# Fitting a minibinder to the mixed surface of a PepSY domain

The site on the PepSY domain-containing protein from Nitrococcus mobilis posed a problem of mixed chemistry. Its leucines, valines and isoleucines lay among glutamates and arginines, so a binder had to cover nonpolar surface while leaving the neighboring charges with water or a partner. All structures and binding effects described here came from model predictions, and experiments might show something different.

Target sequence: MFAVMRNRFTGLALLLLGSLTHAEELDQDDARRLLEAGAIRPLSVILQTAQATRPGRVLEVELERESGQVIYEVEVIDRRGRIWELHIDAATGRLLRTEREK

Starting minibinder, 92 residues: EEEFSEEERERYALKLFATDMVEEGLKELFKELGIDDEELYEYYFHVNFLFFHKPLRRLLREGGSPESAKEFIREILAKARGDLRRRLRERR

Predicted starting complex, target first:
Amino acid sequence: MFAVMRNRFTGLALLLLGSLTHAEELDQDDARRLLEAGAIRPLSVILQTAQATRPGRVLEVELERESGQVIYEVEVIDRRGRIWELHIDAATGRLLRTEREK
Amino acid sequence: EEEFSEEERERYALKLFATDMVEEGLKELFKELGIDDEELYEYYFHVNFLFFHKPLRRLLREGGSPESAKEFIREILAKARGDLRRRLRERR
């Protein structure tokens, strides 16, 4: 009994420290506020970056904050059916990285 | 050779369907209301595409039908219509 309780507290502390690594999905109000403040680029700019990087159809777009940086995550399917995830700095529209998903 | 499961194909079709339906609906709504404001269109496309795509995906995954998905998108467009009409009235 006591060993389980002690492990739970130790595990909770480690989980809380892990959760402080800060990937946060932004909601509609956050995006609206950031757009109106000029803190992030419009989606059209982001999609232009994505098209220039991986021509294709956009499957999904998400907005996240990670360690203070706001990132667009853009999922694209190309003409060969390959699926790519692009991470684009929302403030600048600059491509940060590209990953093949499928 | 690309290996798509039936679930993956359905997920991709849903994402494309949602994008097309929201985009077409917003274009038609802006034309109907006589609004030729690219920044305002981008705002509504941004808001509706990014943040309604996930609830739609969840609806379909939880057993929703193609008809319920269309109704959900129509509801979103109806809310956008009401909001746009209010904004136009307030500018007078």

The binder met the site mainly through its first two helices. Each candidate was compared with the parent sequence, meaning the best design up to that point. All replacements were in the binder, and target residues are labeled as such.

## The middle of helix 2 and its neighbors on helix 1

Replacing Phe49 with His was predicted to be deleterious. The phenyl ring had rested against target Val61, and a smaller, more polar imidazole probably suited that spot less well. The candidate could not be placed reliably on the target, so its contacts were unknown, and Phe49 stayed.

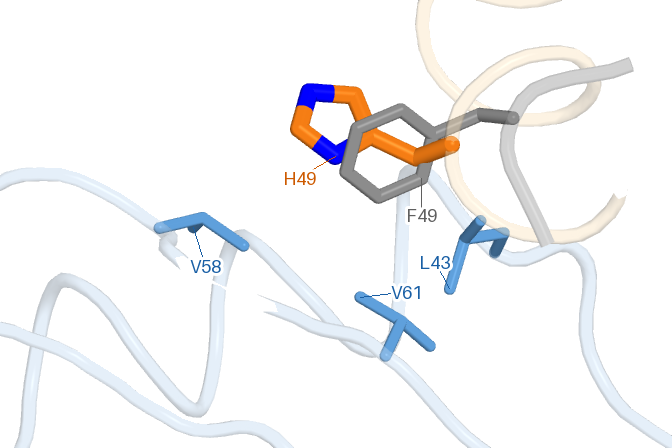
Phe49 to His, with the old side chain in gray, the new one in orange, and target Leu43, Val58 and Val61 in blue. In every panel, a dashed line is a polar contact in that particular model; a bond that most other predictions lack is treated as absent in the text.

Together, Tyr12 to Arg, Leu16 to Ala and His46 to Thr were predicted to be beneficial. Arg12 kept the contacts with target Leu59 and Ile83, while Ala16 touched target Arg57 but no longer Leu59. Thr46 stayed against target Leu35 and Leu43, trading histidine's hydrogen bond to target Tyr72 for one to the Leu43 backbone. The binder also shifted, and Thr19 and Glu42 gained hydrogen bonds to the target. These may have outweighed the salt bridges lost by Glu8 and Lys15. All three replacements were carried forward.

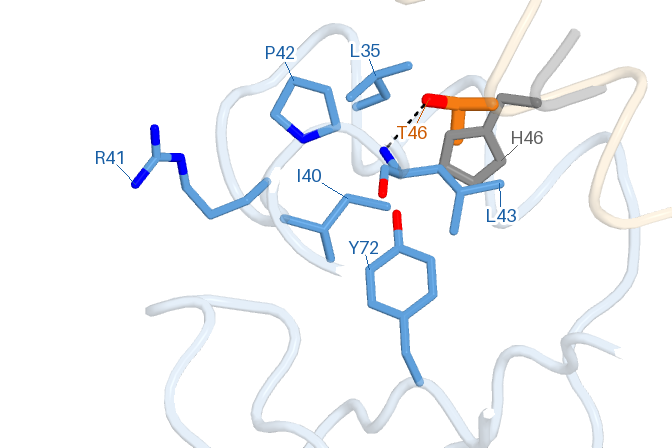
His46 to Thr among target Leu35, Pro42, Leu43 and Tyr72.

A candidate with Tyr43 to Ile, Thr46 to Tyr and Val47 to His was predicted to be severely damaging. The parent residues had covered target Gln28, Arg32, Leu35 and Leu43, and no dependable arrangement emerged without them. A bulky tyrosine plausibly could not reproduce threonine's close approach to the target backbone, though either accompanying replacement could also have hurt.

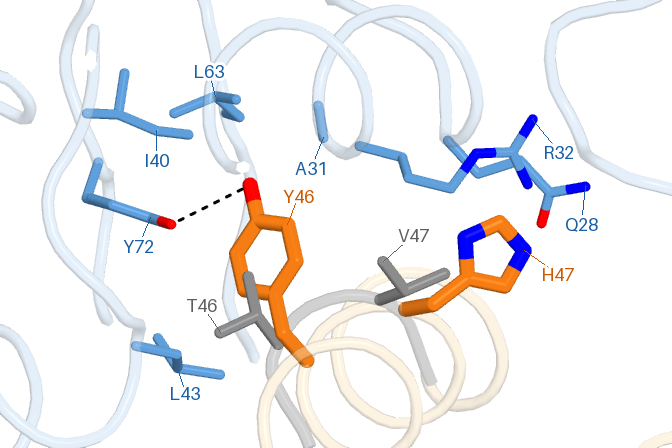
Thr46 to Tyr and Val47 to His near target Gln28, Arg32, Leu43 and Tyr72.

Pairing Asp20 to Glu with Phe51 to Lys was predicted to be advantageous. Glu20 preserved the salt bridge to target Arg57 with a longer reach. Phe51 had lain across target Leu26, Asp27, Gln28 and Ala31, whereas Lys51 touched only Gln28, so this partly polar edge apparently did not need a ring. The binder shifted again, restoring the salt bridge from Lys15 to target Glu75. Both replacements entered the parent sequence.

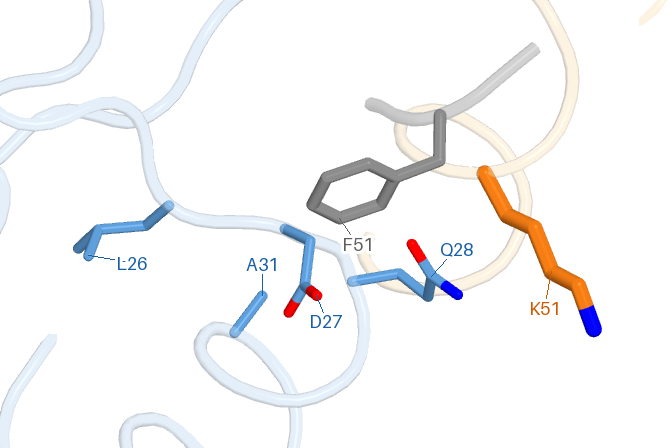
Phe51 to Lys beside target Leu26, Asp27, Gln28 and Ala31.

## Across the target's strands

Glu2 to Leu, Ala16 to Leu and Leu50 to Asp were predicted to be deleterious as a set. Position 2 lost a marginal contact with target Lys102, and Leu16 regained target Leu59. Asp50 only grazed target Leu26 and Val61, where leucine had sat firmly on Val61. Bringing a carboxylate near nonpolar side chains costs hydration, which made Asp50 the likeliest cause.

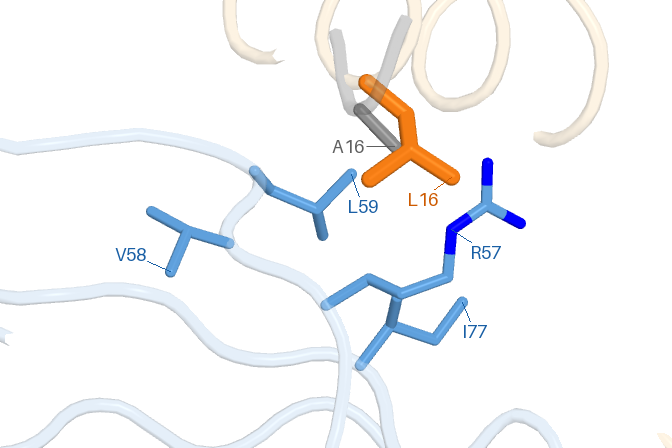
Ala16 to Leu with target Arg57, Val58, Leu59 and Ile77.

Combining Arg12 to Met, Glu20 to Gln and Glu42 to Thr was predicted to be damaging. Met12 held target Ile83 but lost Ile77. Uncharged Gln20 gave up the salt bridge to target Arg57, and Thr42 remained on target Pro42 without the hydrogen bond to Ser44. Each replacement removed an interaction, so the cost could not be assigned to just one.

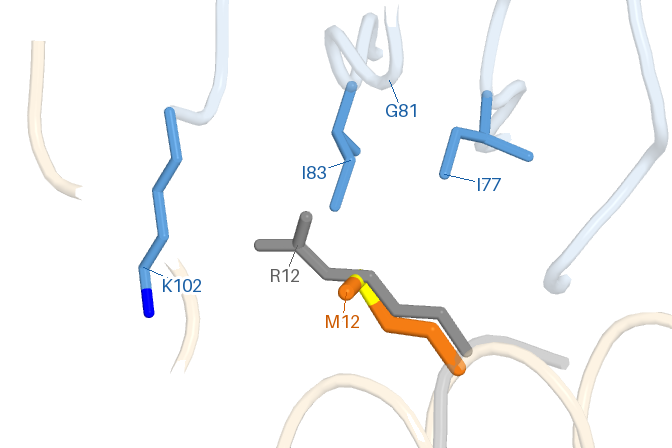
Arg12 to Met near target Ile77, Gly81, Ile83 and Lys102.

On its own, Leu50 to Ile was predicted to be beneficial. The side chain's contact moved from target Val61 to Asp27. Lys15 and His53 settled against target Glu60, and Thr19 switched its hydrogen bond from the backbone of target Val58 to that of Leu59. Since leucine and isoleucine are nonpolar isomers, the gain probably came from shape, with branching nearer the backbone altering the fit. Ile50 was kept.

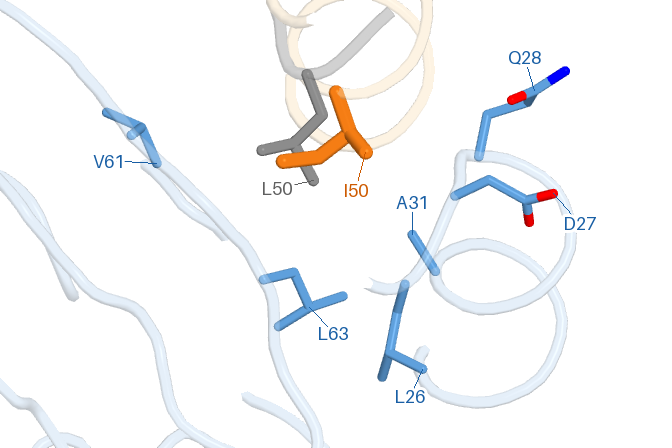
Leu50 to Ile among target Asp27, Gln28, Val61 and Leu63.

## Around the target's helices and Val61

The candidate carrying Glu20 to Arg, Val47 to Asn and Ile50 to Glu was predicted to be strongly deleterious, and it had no trustworthy placement. In the parent sequence, these positions met target Arg57, Arg32 and Asp27, respectively. Charge repulsion was a reasonable inference, since that arrangement would have set Arg20 beside an arginine and Glu50 beside an aspartate.

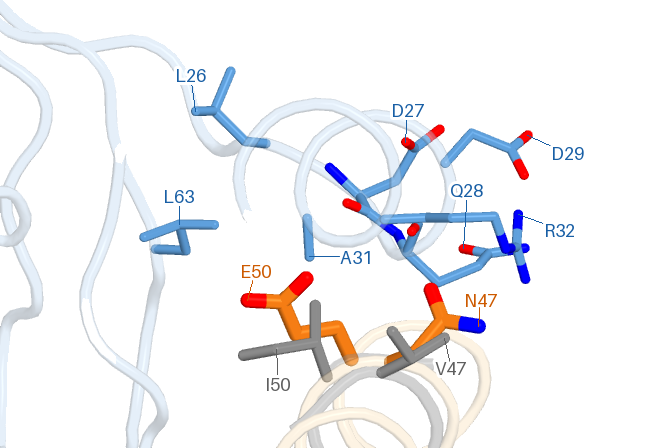
Ile50 to Glu and Val47 to Asn, overlaid on the parent's pose near target Asp27, Gln28 and Arg32.

Glu42 to Asp with Tyr43 to Phe was predicted to be neutral. The shorter acid still touched target Pro42 and hydrogen-bonded to Ser44. Phe43 lost the hydrogen bond to target Glu36 but still covered Arg32, Leu35 and Glu36, suggesting that the ring mattered more than its hydroxyl. The parent sequence remained unchanged.

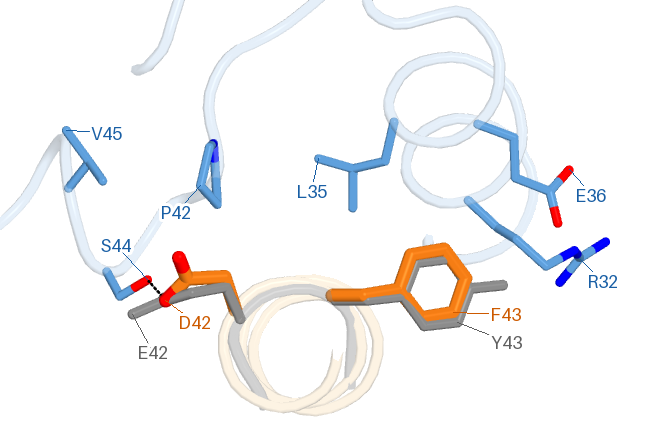
Tyr43 to Phe and Glu42 to Asp with target Arg32, Leu35, Glu36, Pro42 and Ser44.

Phe49 to Trp, accompanied by Arg61 to Lys, was predicted to be damaging. Tryptophan touched the same target residues as phenylalanine, Leu43 and Val61, and neither side chain at binder position 61 had a lasting contact. However, His53 lost its hold on target Glu60 and Val61, including a backbone hydrogen bond. The larger ring may have displaced this neighbor, one helical turn away.

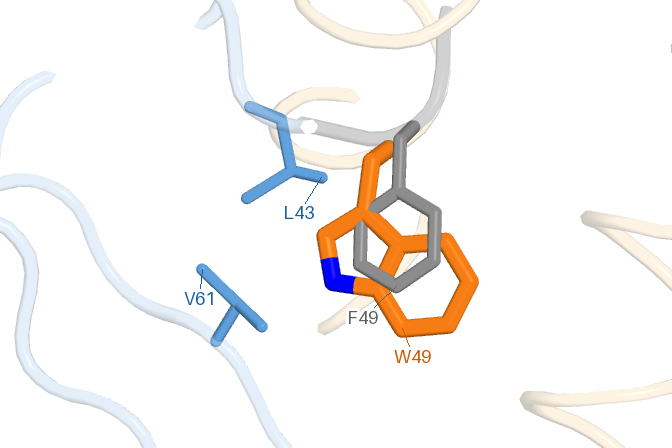
Phe49 to Trp beside target Leu43 and Val61.

The combination of Phe17 to Val, Phe49 to Tyr and Arg61 to Lys was predicted to be deleterious. Positions 17 and 61 had little or no contact before or after. Tyr49 retained target Leu43 and Val61 and added a hydrogen bond to the Val61 backbone, but Lys15 lost its salt bridge to target Glu75 and Arg12 left target Ile77. The new bond apparently could not offset those losses or a possible disturbance of the binder's own packing by Val17.

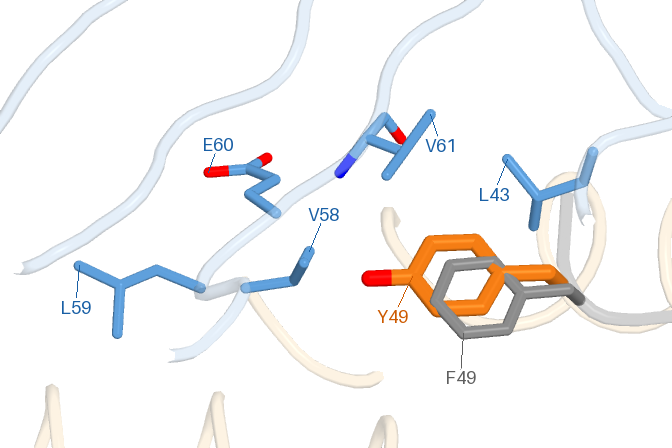
Phe49 to Tyr near target Leu43, Val58, Glu60 and Val61.

## Helix 1 and the target's charged residues

Ala13 to Gly, Lys15 to Gly and Ala16 to Pro were together predicted to be highly damaging. Gly13 lost a faint contact with target Arg57, and Gly15 gave up the salt bridges to target Glu60 and Glu75. Pro16 did touch target Arg57 and Leu59. Glycine's flexibility and proline's missing backbone NH both destabilize helices, however, which probably compounded the loss of charge pairing.

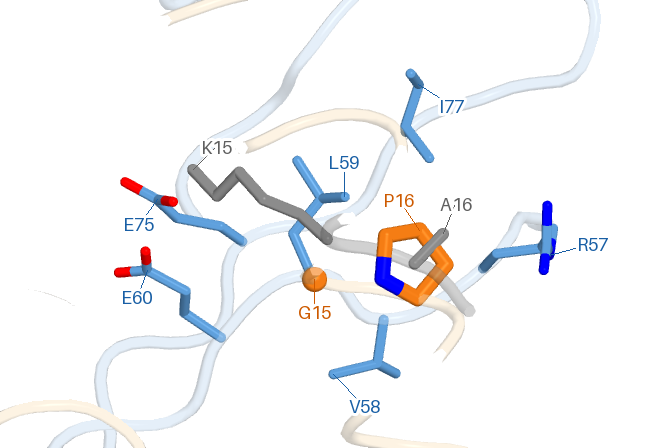
Lys15 to Gly and Ala16 to Pro with target Arg57, Leu59, Glu60 and Glu75.

The single replacement Lys15 to Met was predicted to be deleterious. Methionine still lay against target Leu59 but could not form salt bridges with target Glu60 and Glu75. Because it offers similar length and suits helices well, the result pointed to lysine's positive charge as the useful feature.

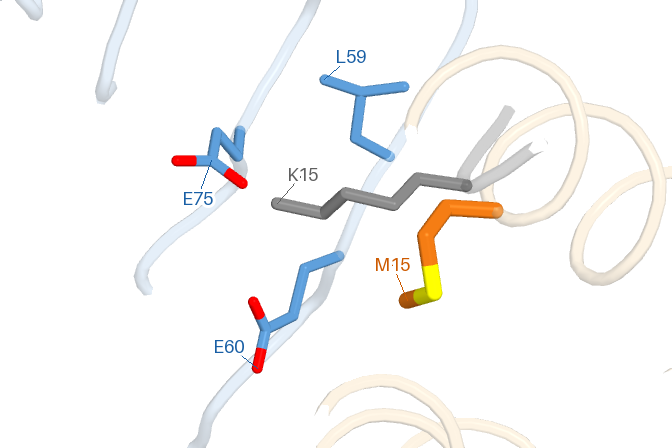
Lys15 to Met beside target Leu59, Glu60 and Glu75.

A candidate combining Arg12 to Met, Lys15 to Arg, Ile50 to Tyr and Lys54 to Met was predicted to be severely deleterious. Met12 covered target Leu59, Ile77 and Ile83, and Arg15 preserved the salt bridges. Tyr50 left target Asp27 for Gln28, Glu62 and Leu63, while Met54 scarcely reached target Glu25. The binder's Thr19 and Arg57 lost hydrogen bonds to the target backbone, perhaps because the tyrosine changed how the helices sat, although no replacement was isolated.

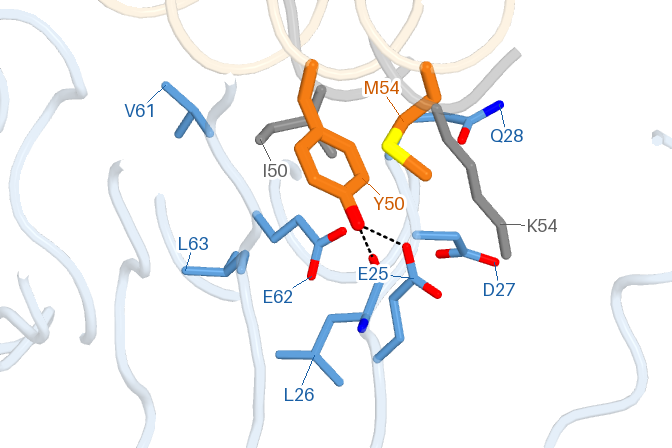
Ile50 to Tyr and Lys54 to Met among target Glu25, Asp27, Gln28, Glu62 and Leu63.

Taken together, Ala16 to Tyr, Glu42 to Met and Arg61 to Asn were predicted to be very damaging. Tyr16 touched only target Arg57, as alanine had, and position 61 stayed out of contact. Met42 kept target Pro42 but lost the hydrogen bond to Ser44. Thr19 also came away from target Val58 and Leu59, possibly pushed by the nearby tyrosine.

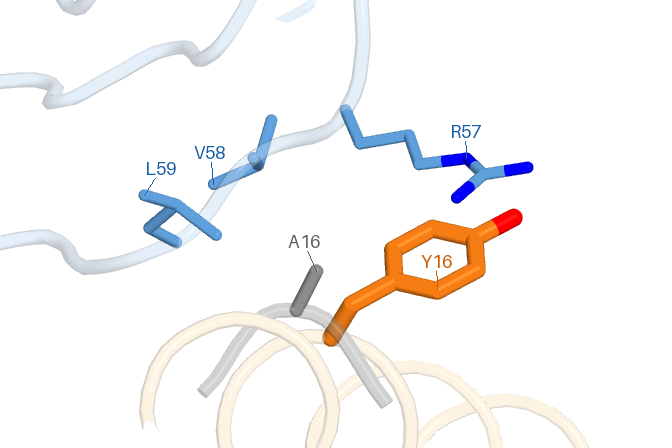
Ala16 to Tyr near target Arg57, Val58 and Leu59.

## The patch around target Ser44 and Leu47, and the binder's periphery

Glu42 to Asp, Tyr43 to Trp and Phe45 to Met were predicted to be damaging in combination. Asp42 kept its partners, and Trp43 lay on target Arg32 and Leu35 with a hydrogen bond to Glu36. Met45 only brushed target Leu43, which phenylalanine had covered. Asp42 had been tolerated earlier, so the bulkier ring at 43 or the missing ring at 45 seemed more likely responsible.

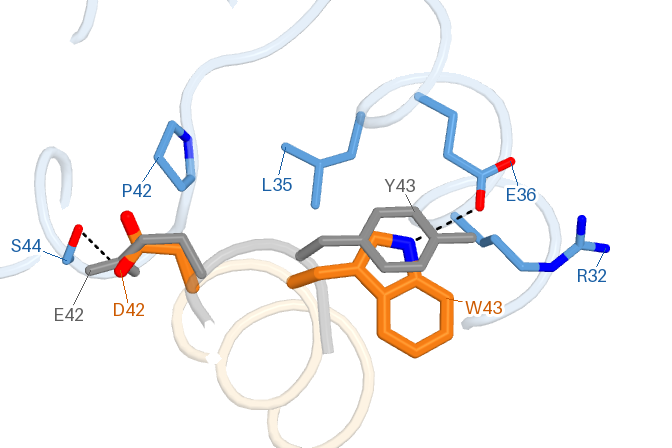
Tyr43 to Trp and Glu42 to Asp with target Arg32, Leu35, Glu36, Pro42 and Ser44.

The set of Thr19 to Phe, Glu42 to Asp, Tyr43 to Phe and Lys54 to Ile was predicted to be advantageous. Phe19 gave up threonine's hydrogen bond to the target backbone and spread across target Leu47, Val58, Glu60 and Val61. Ile54 touched target Asp27 instead of Glu25. Asp42 and Phe43 made the same contacts as when that pair was neutral, so the gain probably involved position 19, 54 or both, with the broad nonpolar coverage of Phe19 a plausible source. All four were carried forward.

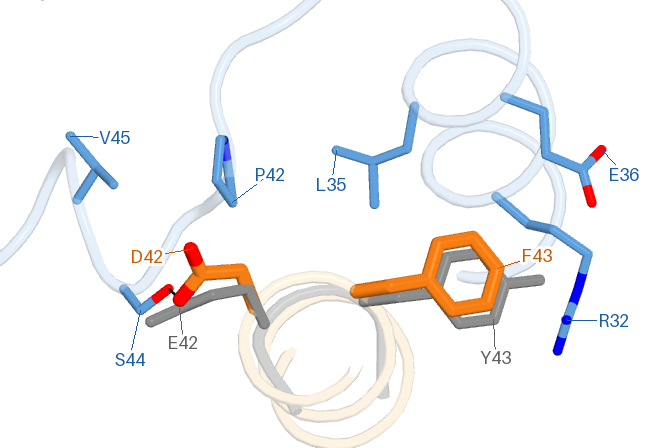
Tyr43 to Phe and Glu42 to Asp beside target Arg32, Leu35, Glu36, Pro42 and Ser44.

Glu10 to Arg with Ile73 to Val was predicted to be deleterious. Neither position, on helices 1 and 3 respectively, touched the target steadily before or after, so their contacts did not explain the result. An indirect effect was possible, as His53 lost its hydrogen bond to the backbone of target Val61. Neither replacement was kept.

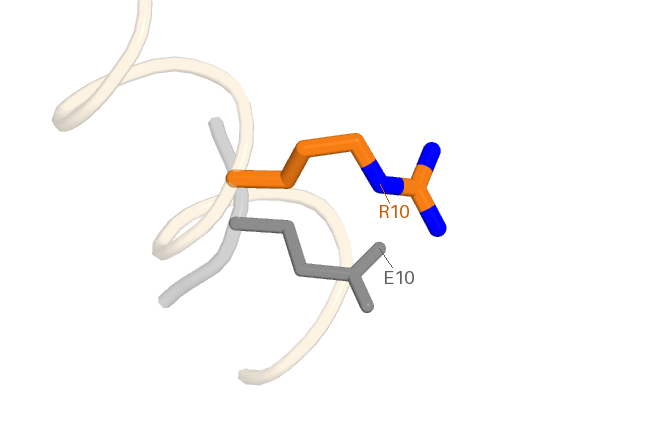
Glu10 to Arg, with no target residue near enough to be shown.

## What the target wanted from a binder

The best design was the candidate that introduced Phe19, Asp42, Phe43 and Ile54, on top of Arg12, Ala16, Glu20, Thr46, Ile50 and Lys51. It was predicted to be far better than the starting design, with a confidently modelled interface.

Its sequence: EEEFSEEERERRALKAFAFEMVEEGLKELFKELGIDDEELYDFYFTVNFIKFHIPLRRLLREGGSPESAKEFIREILAKARGDLRRRLRERR

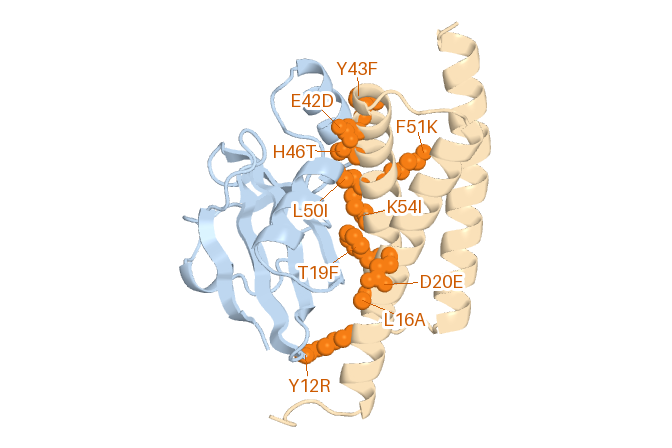
The whole final complex, with the target in pale blue, the binder in pale orange, and side chains that differ from the start as orange spheres.

On helix 1, the predictions favored complementary charges around a nonpolar contact: Lys15 for target Glu60 and Glu75, an acid at 20 for target Arg57, and Phe19 reaching target Leu47, Val58 and Val61. A small Ala16 and a long Arg12, lying on target Ile77 and Ile83, completed that face.

On helix 2, they favored an acid of either length at 42 for target Ser44, Phe or Tyr at 43, and Phe45, Thr46 and Phe49 around target Leu43. Isoleucine was preferred at 50, with Lys51 and Ile54 beside it at target Gln28 and Asp27. In the best design, the binder's His53 and Arg57 hydrogen-bonded to the backbone of target Val61, and its Arg61 paired with target Glu60 and Glu62. Only positions 15, 49 and 50 were tested singly, so the other preferences were less certain.

The predictions went against candidates that removed or reversed the paired charges, put glycine and proline into helix 1, placed an acid at 50, exchanged Phe49 for another ring, or introduced tyrosine at 16, 46 or 50. They favored side chains that fitted their own patch while leaving the neighboring charge pairs intact.